Tuning a minibinder against an Alteromonas Rha family regulator

The starting design is a 78-residue minibinder that lays its first and third helices against a Rha family transcriptional regulator from Alteromonas. Every structure here is computed, and every effect on binding comes from a prediction model's assessment of the interface, not from experiment.

Target sequence: MKTKKCSIELKNLHKLDDAMREFSRSARLDLEAPRIGTTANVLRNKLNPDQEFHKLSLLETVNLSANTGDMSLFHAALSMLGYDCHKVNDGPSAEQLISQVLHSASASGKVTALFDQANEDQHIDEDERNSLIKATEEAIQKLQSLRSSLFKKELA

Starting binder: SLREALYRLKRAFMKAAKSVVSKTGSEAARAAEEQAKRMEEAFEENDGDDDDDEEDDVELLVDGAIKFLSKVLEILRD

This is the structural model for those sequences.
């Protein structure tokens, strides 16, 4: 990643590197490389984030994702930009949606419990504050995932 | 049922908002609580009716909960 100024501040800078390493470990590169017109050794180098002279092109990434059904490279890249992606026209089942709602309720209840416990003496110390921050972030993440799932169901 | 799960989410969110409002007095928490109350009114008005209305009500509740918790997070990080 270059150090020049950007309009979007990148976050979690290791996510794409980690995803590339995991994709290289888990995928059958001997089978996948010919499908995108290269060799297993070249593809392995393109998936190695430490390699300076081998880079995976966007089109290669699209083709690898399509051929394997593994969207992890795109999820990691978009996560660095503060974005998420979801399969179009593949909304959640009713059972999955119910589960997501219940998990969101549980996460919200955890925030309540931590606030009640932490504010007993009208003082929130640093450990309690950090626990509250973590619980609140988890609750927001669950609710954002639920909102995305609701959007997918509407489109389906 | 999805409707039962949504009522549990609404109850959990209302409890969280009430707890934060009572402990901090935050204006953001009061706004989120008001939004959740408007959501509850919409649920009762549409109860026993077409399933399509439930999705609009859920979006309103989820958006309000996200806004409320985002404000709580800002307060905690300050």
């Amino acid at each position: 990643m270059k150090t020049k100024k950007c309009s979007i501040e990148l976050k979690n800078l290791h996510k794409l590197d980690d995803a590339m390493r995991e994709f290289s470990r888990s995928a059958r590169l001997d089978l996948e490389a010919p499908r995108i017109g290269t060799t297993a050794n070249v593809l392995r180098n393109k998936l190695n984030p430490d390699q300076e002279f081998h880079k995976l092109s966007l089109l290669e990434t699209v083709n690898l994702s399509a051929n394997t059904g593994d969207m992890s490279l795109f999820h990691a890249a978009l996560s660095m930009l503060g974005y998420d992606c979801h399969k179009v026209n593949d909304g959640p089942s009713a059972e999955q949606l119910i589960s997501q709602v219940l998990h969101s309720a549980s996460a919200s209840g955890k925030v309540t419990a931590l606030f009640d416990q932490a504010n007993e003496d009208q003082h929130i110390d640093e450990d309690e504050r950090n626990s509250l921050i973590k619980a609140t972030e988890e609750a927001i993440q669950k609710l954002q995932s639920l909102r995305s799932s609701l959007f997918k169901k509407e489109l389906a | 049922s999805l409707r039962e799960a949504l009522y549990r989410l609404k109850r959990a969110f209302m409890k969280a908002a009430k707890s934060v409002v009572s402990k901090t007095g935050s204006e953001a928490a009061r706004a989120a609580e008001e939004q959740a109350k408007r959501m509850e009114e919409a649920f009762e008005e549409n109860d026993g009716d077409d399933d399509d209305d439930e999705e609009d009500d859920v979006e309103l509740l989820v958006d309000g909960a996200i806004k409320f918790l985002s404000k709580v997070l800002e307060i905690l990080r300050d």

Below, residues numbered 97 and up are the target's, and lower numbers are the binder's. Helix 1 runs along the target from L97 to N119. Helix 3 follows the stretch from L150 back to R129, mixing hydrophobic packing with salt bridges from D63 to R147 and from R77 to E137. Each mutant is compared with the template, the best design so far.

The first mutant is L9F/F13V/D63E/L76I. L9 sits against V101, S104 and A105, F13 grazes S108, D63 pairs with R147, and L76 lies on F115, L132 and I133. It ranks lower than the start. F9 reaches L143 and E63 keeps the salt bridge, but I76 and V72 both lose F115, which may be the cost.

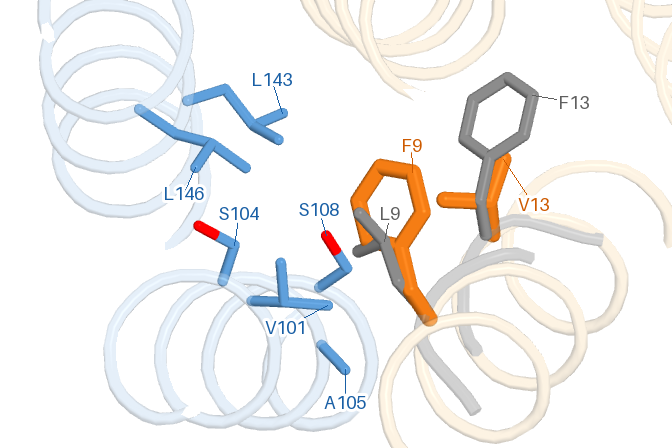
L9F and F13V near target V101, A105, S108 and L143, with old side chains gray, new ones orange and target residues blue. In every panel, a dashed line is a polar contact in that particular model; the discussion ignores those that don't recur across predictions.

In K23F/D78Q, the lysine rests on N119 and the aspartate has no lasting contact. This mutant ranks higher and becomes the template. F23 spreads across F115, A118, N119 and I124, while Q78 only brushes R129. A ring covering that largely nonpolar patch is the likelier explanation.

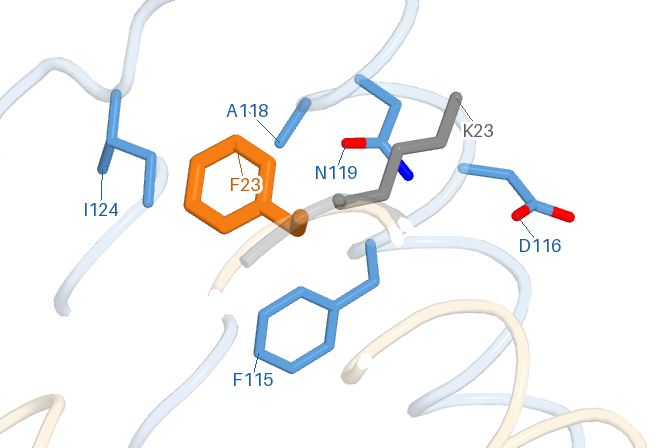
K23F with target F115, A118, N119 and I124.

A5V/V72K changes an alanine tucked against V101 and L102 and a valine touching F115. Predicted binding is far weaker. The binder shifts, neither new residue holds a contact, and L2, L6 and L9 each give up some packing. Valine may crowd a tight spot, or lysine's charge may suit the aromatic surface poorly.

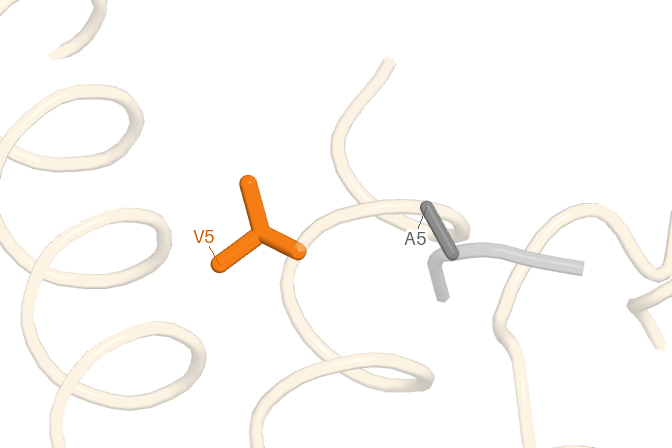
A5V, with the old binder overlaid on the mutant's pose and no target residue near enough to draw.

F23A/E55L replaces the ring on the F115 patch and a glutamate that skims E154. The ranking hardly moves. A23 still touches F115 and N119, and L55 grazes L150. Either the ring matters less than its footprint suggests, or removing an acid near E154 offsets its loss.

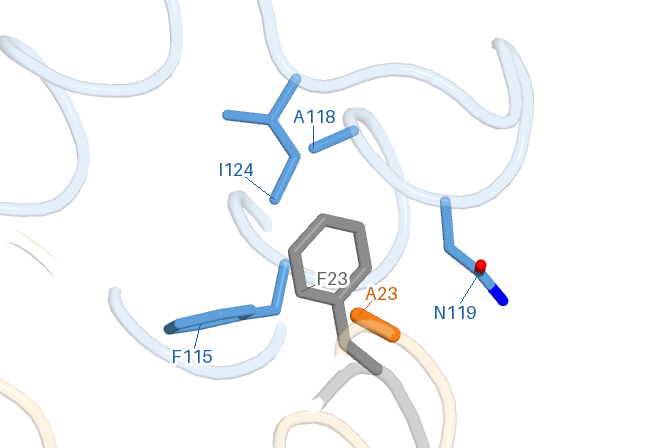
F23A with target F115, A118, N119 and I124.

Next is E55V/S70V, at positions just within reach of E154 and I140. No real change is predicted. V55 has no stable partner and V70 still only brushes I140, so the added hydrophobic surface probably goes unused.

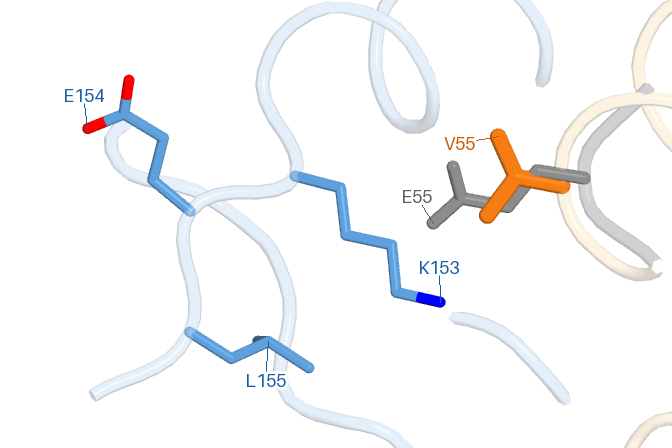
E55V near target K153, E154 and L155.

A12T/L69K alters an alanine against A105 and a leucine nestled among T136, A139 and I140. It ranks far lower, and the model cannot place the binder with confidence. Burying a charge at 69 is a plausible cause, though threonine could also be too bulky at 12.

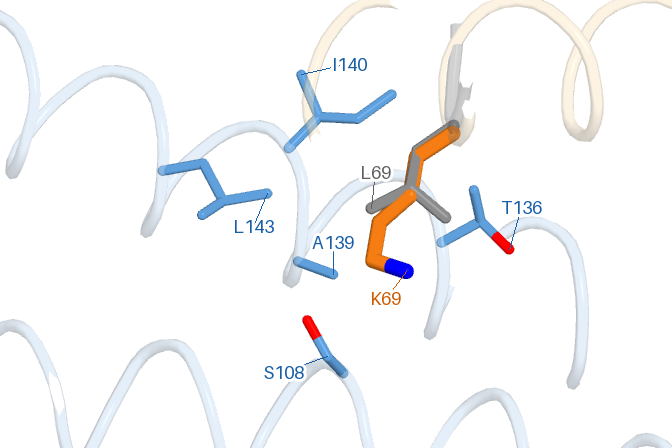
L69K with target T136, A139, I140 and L143.

In S1V/V72I, the serine lightly touches I98 and the valine meets F115. The pair is expected to hurt. V1 now leans on I98 and I72 keeps F115, so the contacts leave the drop unexplained.

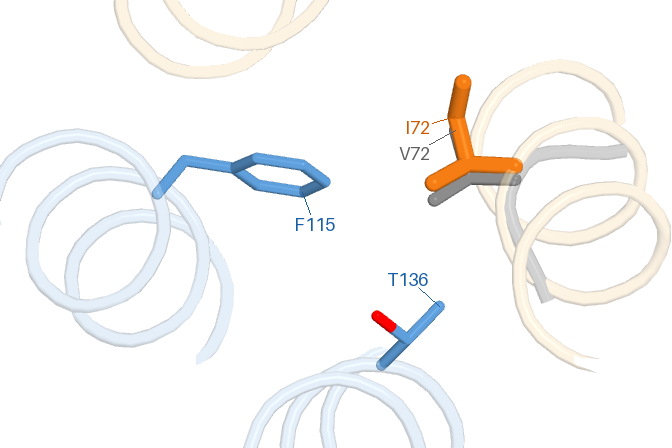
V72I with target F115 and T136.

F23Y/L76Y puts tyrosine in place of two residues that share F115. The mutant is predicted to bind more weakly. Y76 keeps the leucine's partners, but Y23 no longer packs against A118 or N119, and V72 loses F115. The larger, more polar side chains may fit this corner less neatly.

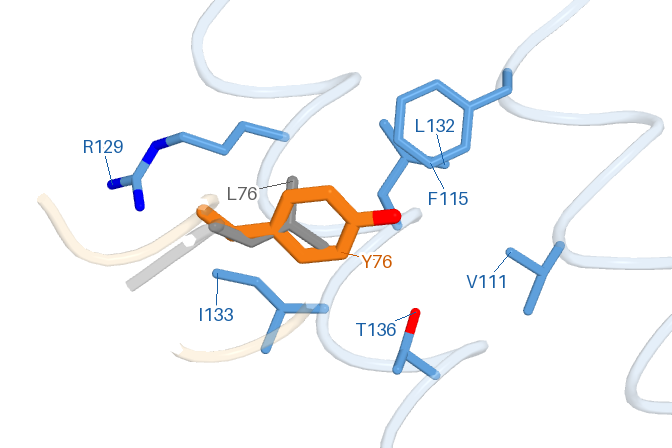
L76Y with target F115, R129, L132 and I133.

L76N/R77A swaps the leucine on F115, L132 and I133 and the arginine paired with E137. It ranks lower. Both replacements merely graze the target, and binder D56 ends up near the like-charged E154. Losing hydrophobic packing and a salt bridge together would account for the result.

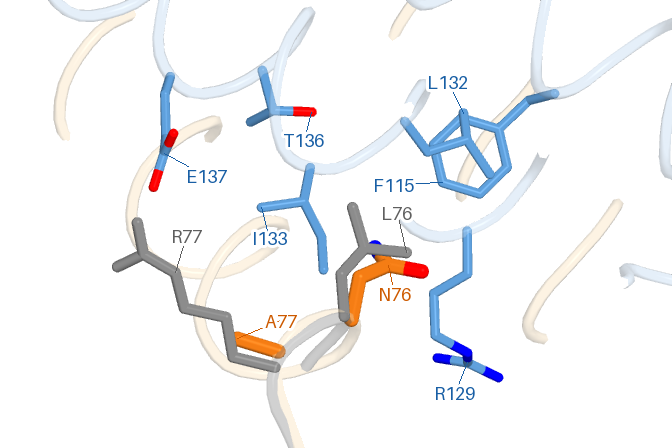
L76N and R77A with target F115, R129, I133 and E137.

K15R/S22Y/V62A/L76E changes residues that brush T112 and N119, a valine against L143, L146 and R147, and L76 on its hydrophobic patch. Binding is expected to suffer badly. Y22 finds F115 and E76 pairs with R129, but E76 leaves F115 and L132, A62 scarcely reaches its neighbors, and S19 loses its hydrogen bond to D116. The new salt bridge apparently cannot repay these losses.

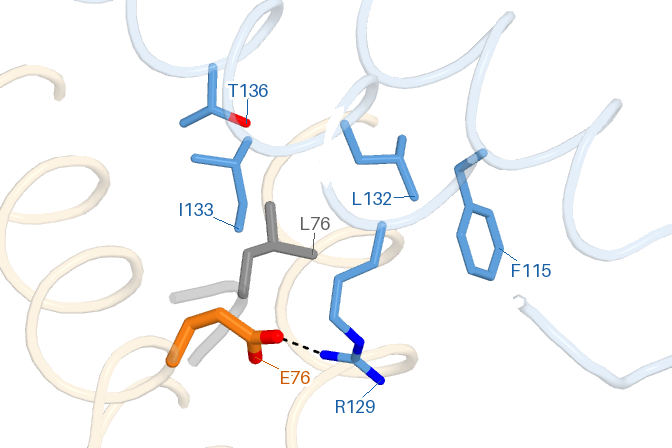
L76E with target F115, R129, L132 and I133.

For L9A/F13Y, the template's leucine touches V101, S104, A105 and L143, while its phenylalanine skims S108. The mutant falls below the template. A9 retains only A105 and Y13 has no steady contact. The hollow left by leucine probably outweighs a new salt bridge from E55 to K153.

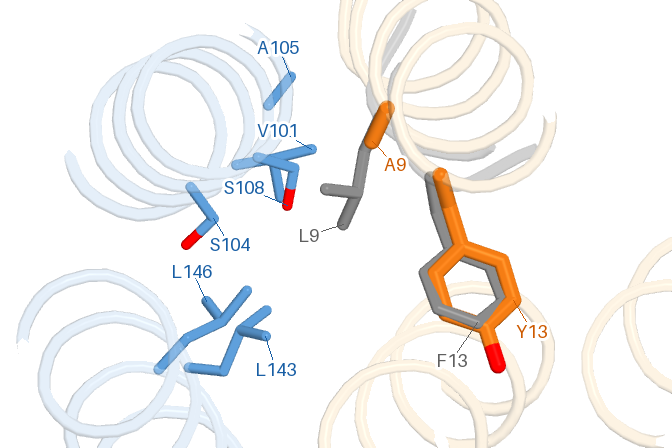
L9A and F13Y near target V101, A105, S108 and L143.

S70Y/Q78Y enlarges two residues in slight contact with I140 and R129. Weaker binding is predicted. Y70 packs against I140 and hydrogen-bonds to Q144, while Y78 still grazes R129. Nothing in these contacts explains the decline, a reminder that more contact need not mean a better design.

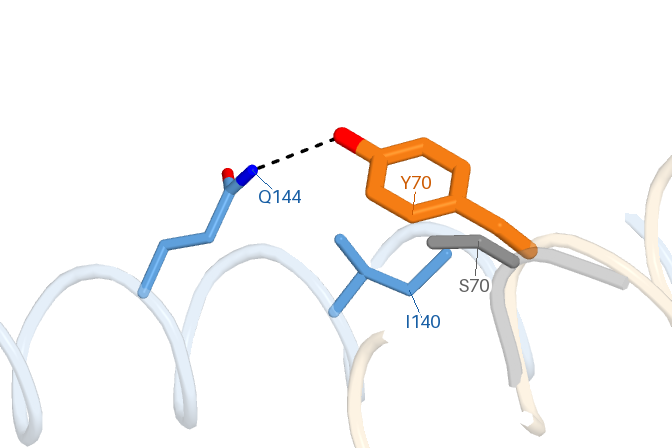
S70Y with target I140 and Q144.

V20A/S22E trims a valine on F115 and replaces a serine that brushes N119. It is expected to help, and takes over as the template. A20 keeps F115, E22 settles against N119, and Q78 gains a backbone hydrogen bond to R129. Alanine and glutamate both favor helices more than the residues they replace, which may contribute.

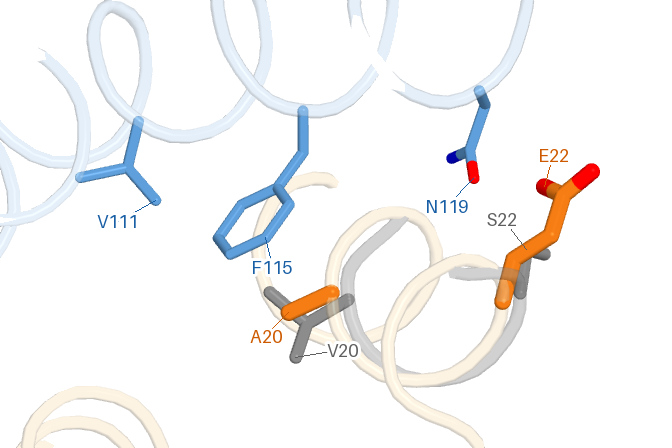
V20A and S22E with target V111, F115 and N119.

In A16L/T24L/V62L/R77K, A16 contacts V111 and T112, T24 grazes F115, V62 meets L143, L146 and R147, and R77 pairs with E137. Predicted binding tightens, and all four swaps enter the template. L16 adds S108, L24 packs against F115, L62 holds L146 and R147, and K77 keeps the salt bridge while touching I133. Elsewhere, F23 reaches H123, V58 moves from L150 to F151, and E59 leaves the like-charged E154. The leucines may fill out the interface, though no single swap can be credited.

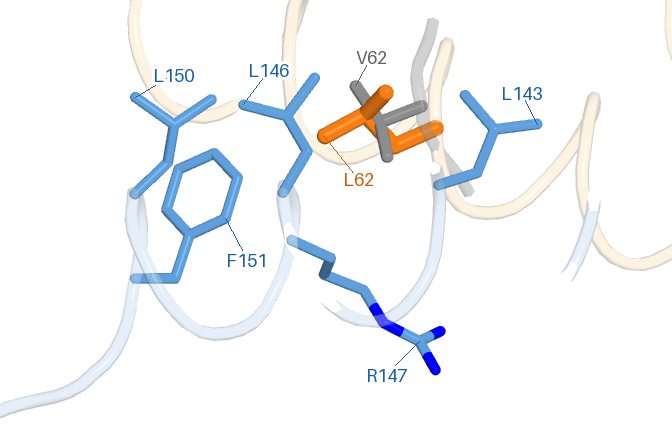
V62L with target L143, L146, R147 and F151.

L6Y/F23G/L62T/V72I changes L6 on V101, L62 on L146 and R147, V72 on F115, and F23, which now also covers Q122 and H123. This one ranks much lower. Y6 and G23 make only glancing contact, though T62 and I72 stay packed, and S19 and E22 lose N119. Glycine offers no side chain and tends to loosen helices, making it one likely contributor.

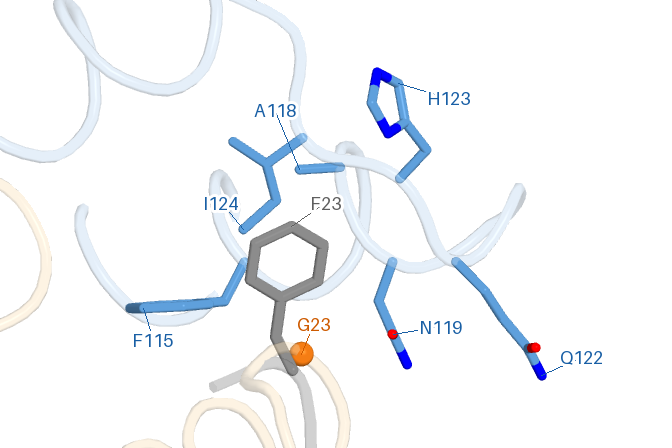
F23G with target F115, N119, Q122, H123 and I124.

F23I/L62T revisits the ring spanning F115 to I124 and the leucine on L146 and R147. It is expected to hurt. I23 keeps the patch but misses Q122 and H123, T62 trades L146 for L143, and S19 and E22 again lose N119. Both replacements branch next to the backbone, which may suit these helical sites poorly.

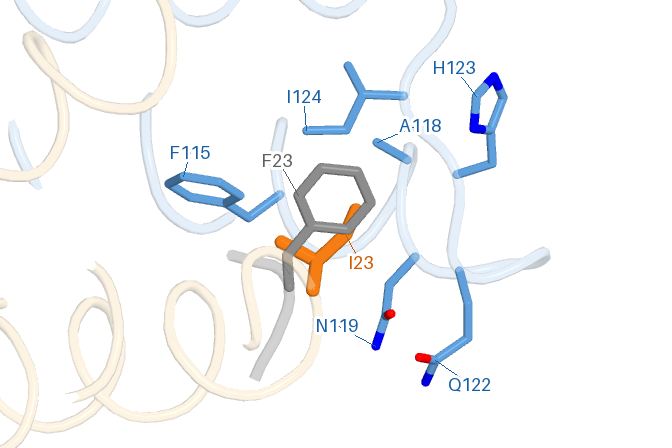
F23I with target F115, N119, Q122, H123 and I124.

D63E/K77R swaps the partners of R147 and E137 while preserving their charges. It ranks level with the template, which stays. Both salt bridges survive and E63 also packs against R147, suggesting that exact side-chain length matters little here.

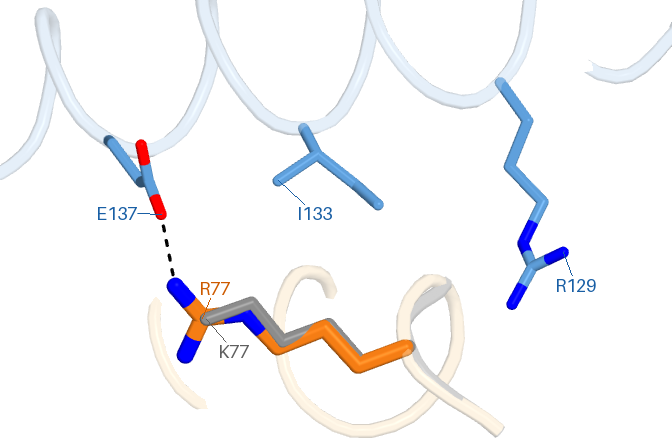
K77R with target R129, I133 and E137.

The best design overall is the template reached with A16L/T24L/V62L/R77K, which also carries K23F/D78Q and V20A/S22E. It ranks far above the start, with a confidently predicted interface.

Final binder: SLREALYRLKRAFMKLAKSAVEFLGSEAARAAEEQAKRMEEAFEENDGDDDDDEEDDVELLLDGAIKFLSKVLEILKQ

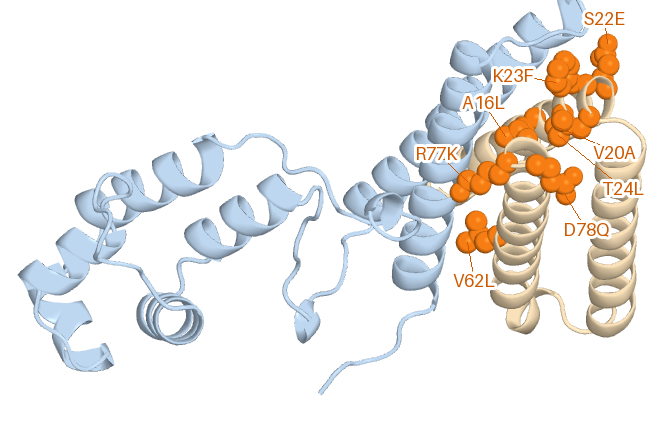
The final complex, with the target pale blue, the binder pale orange and side chains that differ from the start as orange spheres.

Because swaps always came in groups, the lessons for single positions are inferences. The predictions favor a mostly hydrophobic face across both binder helices. On helix 1, that means leucines at 2, 6 and 9 along L97 to A105, small alanines at 5 and 12, and leucine at 16 against V111. Helix 3 contributes L62, I66, L69 and L73 along the stretch from I133 to R147.

The helices meet at target F115, surrounded by binder A20, F23, L24, V72 and L76. Every mutant that replaces L76 or V72 ranks lower. Phenylalanine is the favored residue at 23, although alanine is tolerated in one pairing. Around this core, the predictions favor keeping S19 bonded to D116, E22 against N119, an acid at 63 facing R147 and a base at 77 facing E137.

The changes they disfavor include charges at 69, 72 or 76, shrinking 9 or 62, glycine at 23, and added bulk at 5 or 12. Extra hydrophobic or aromatic side chains at the fringe positions 1, 55, 70 and 78 bring no predicted gain.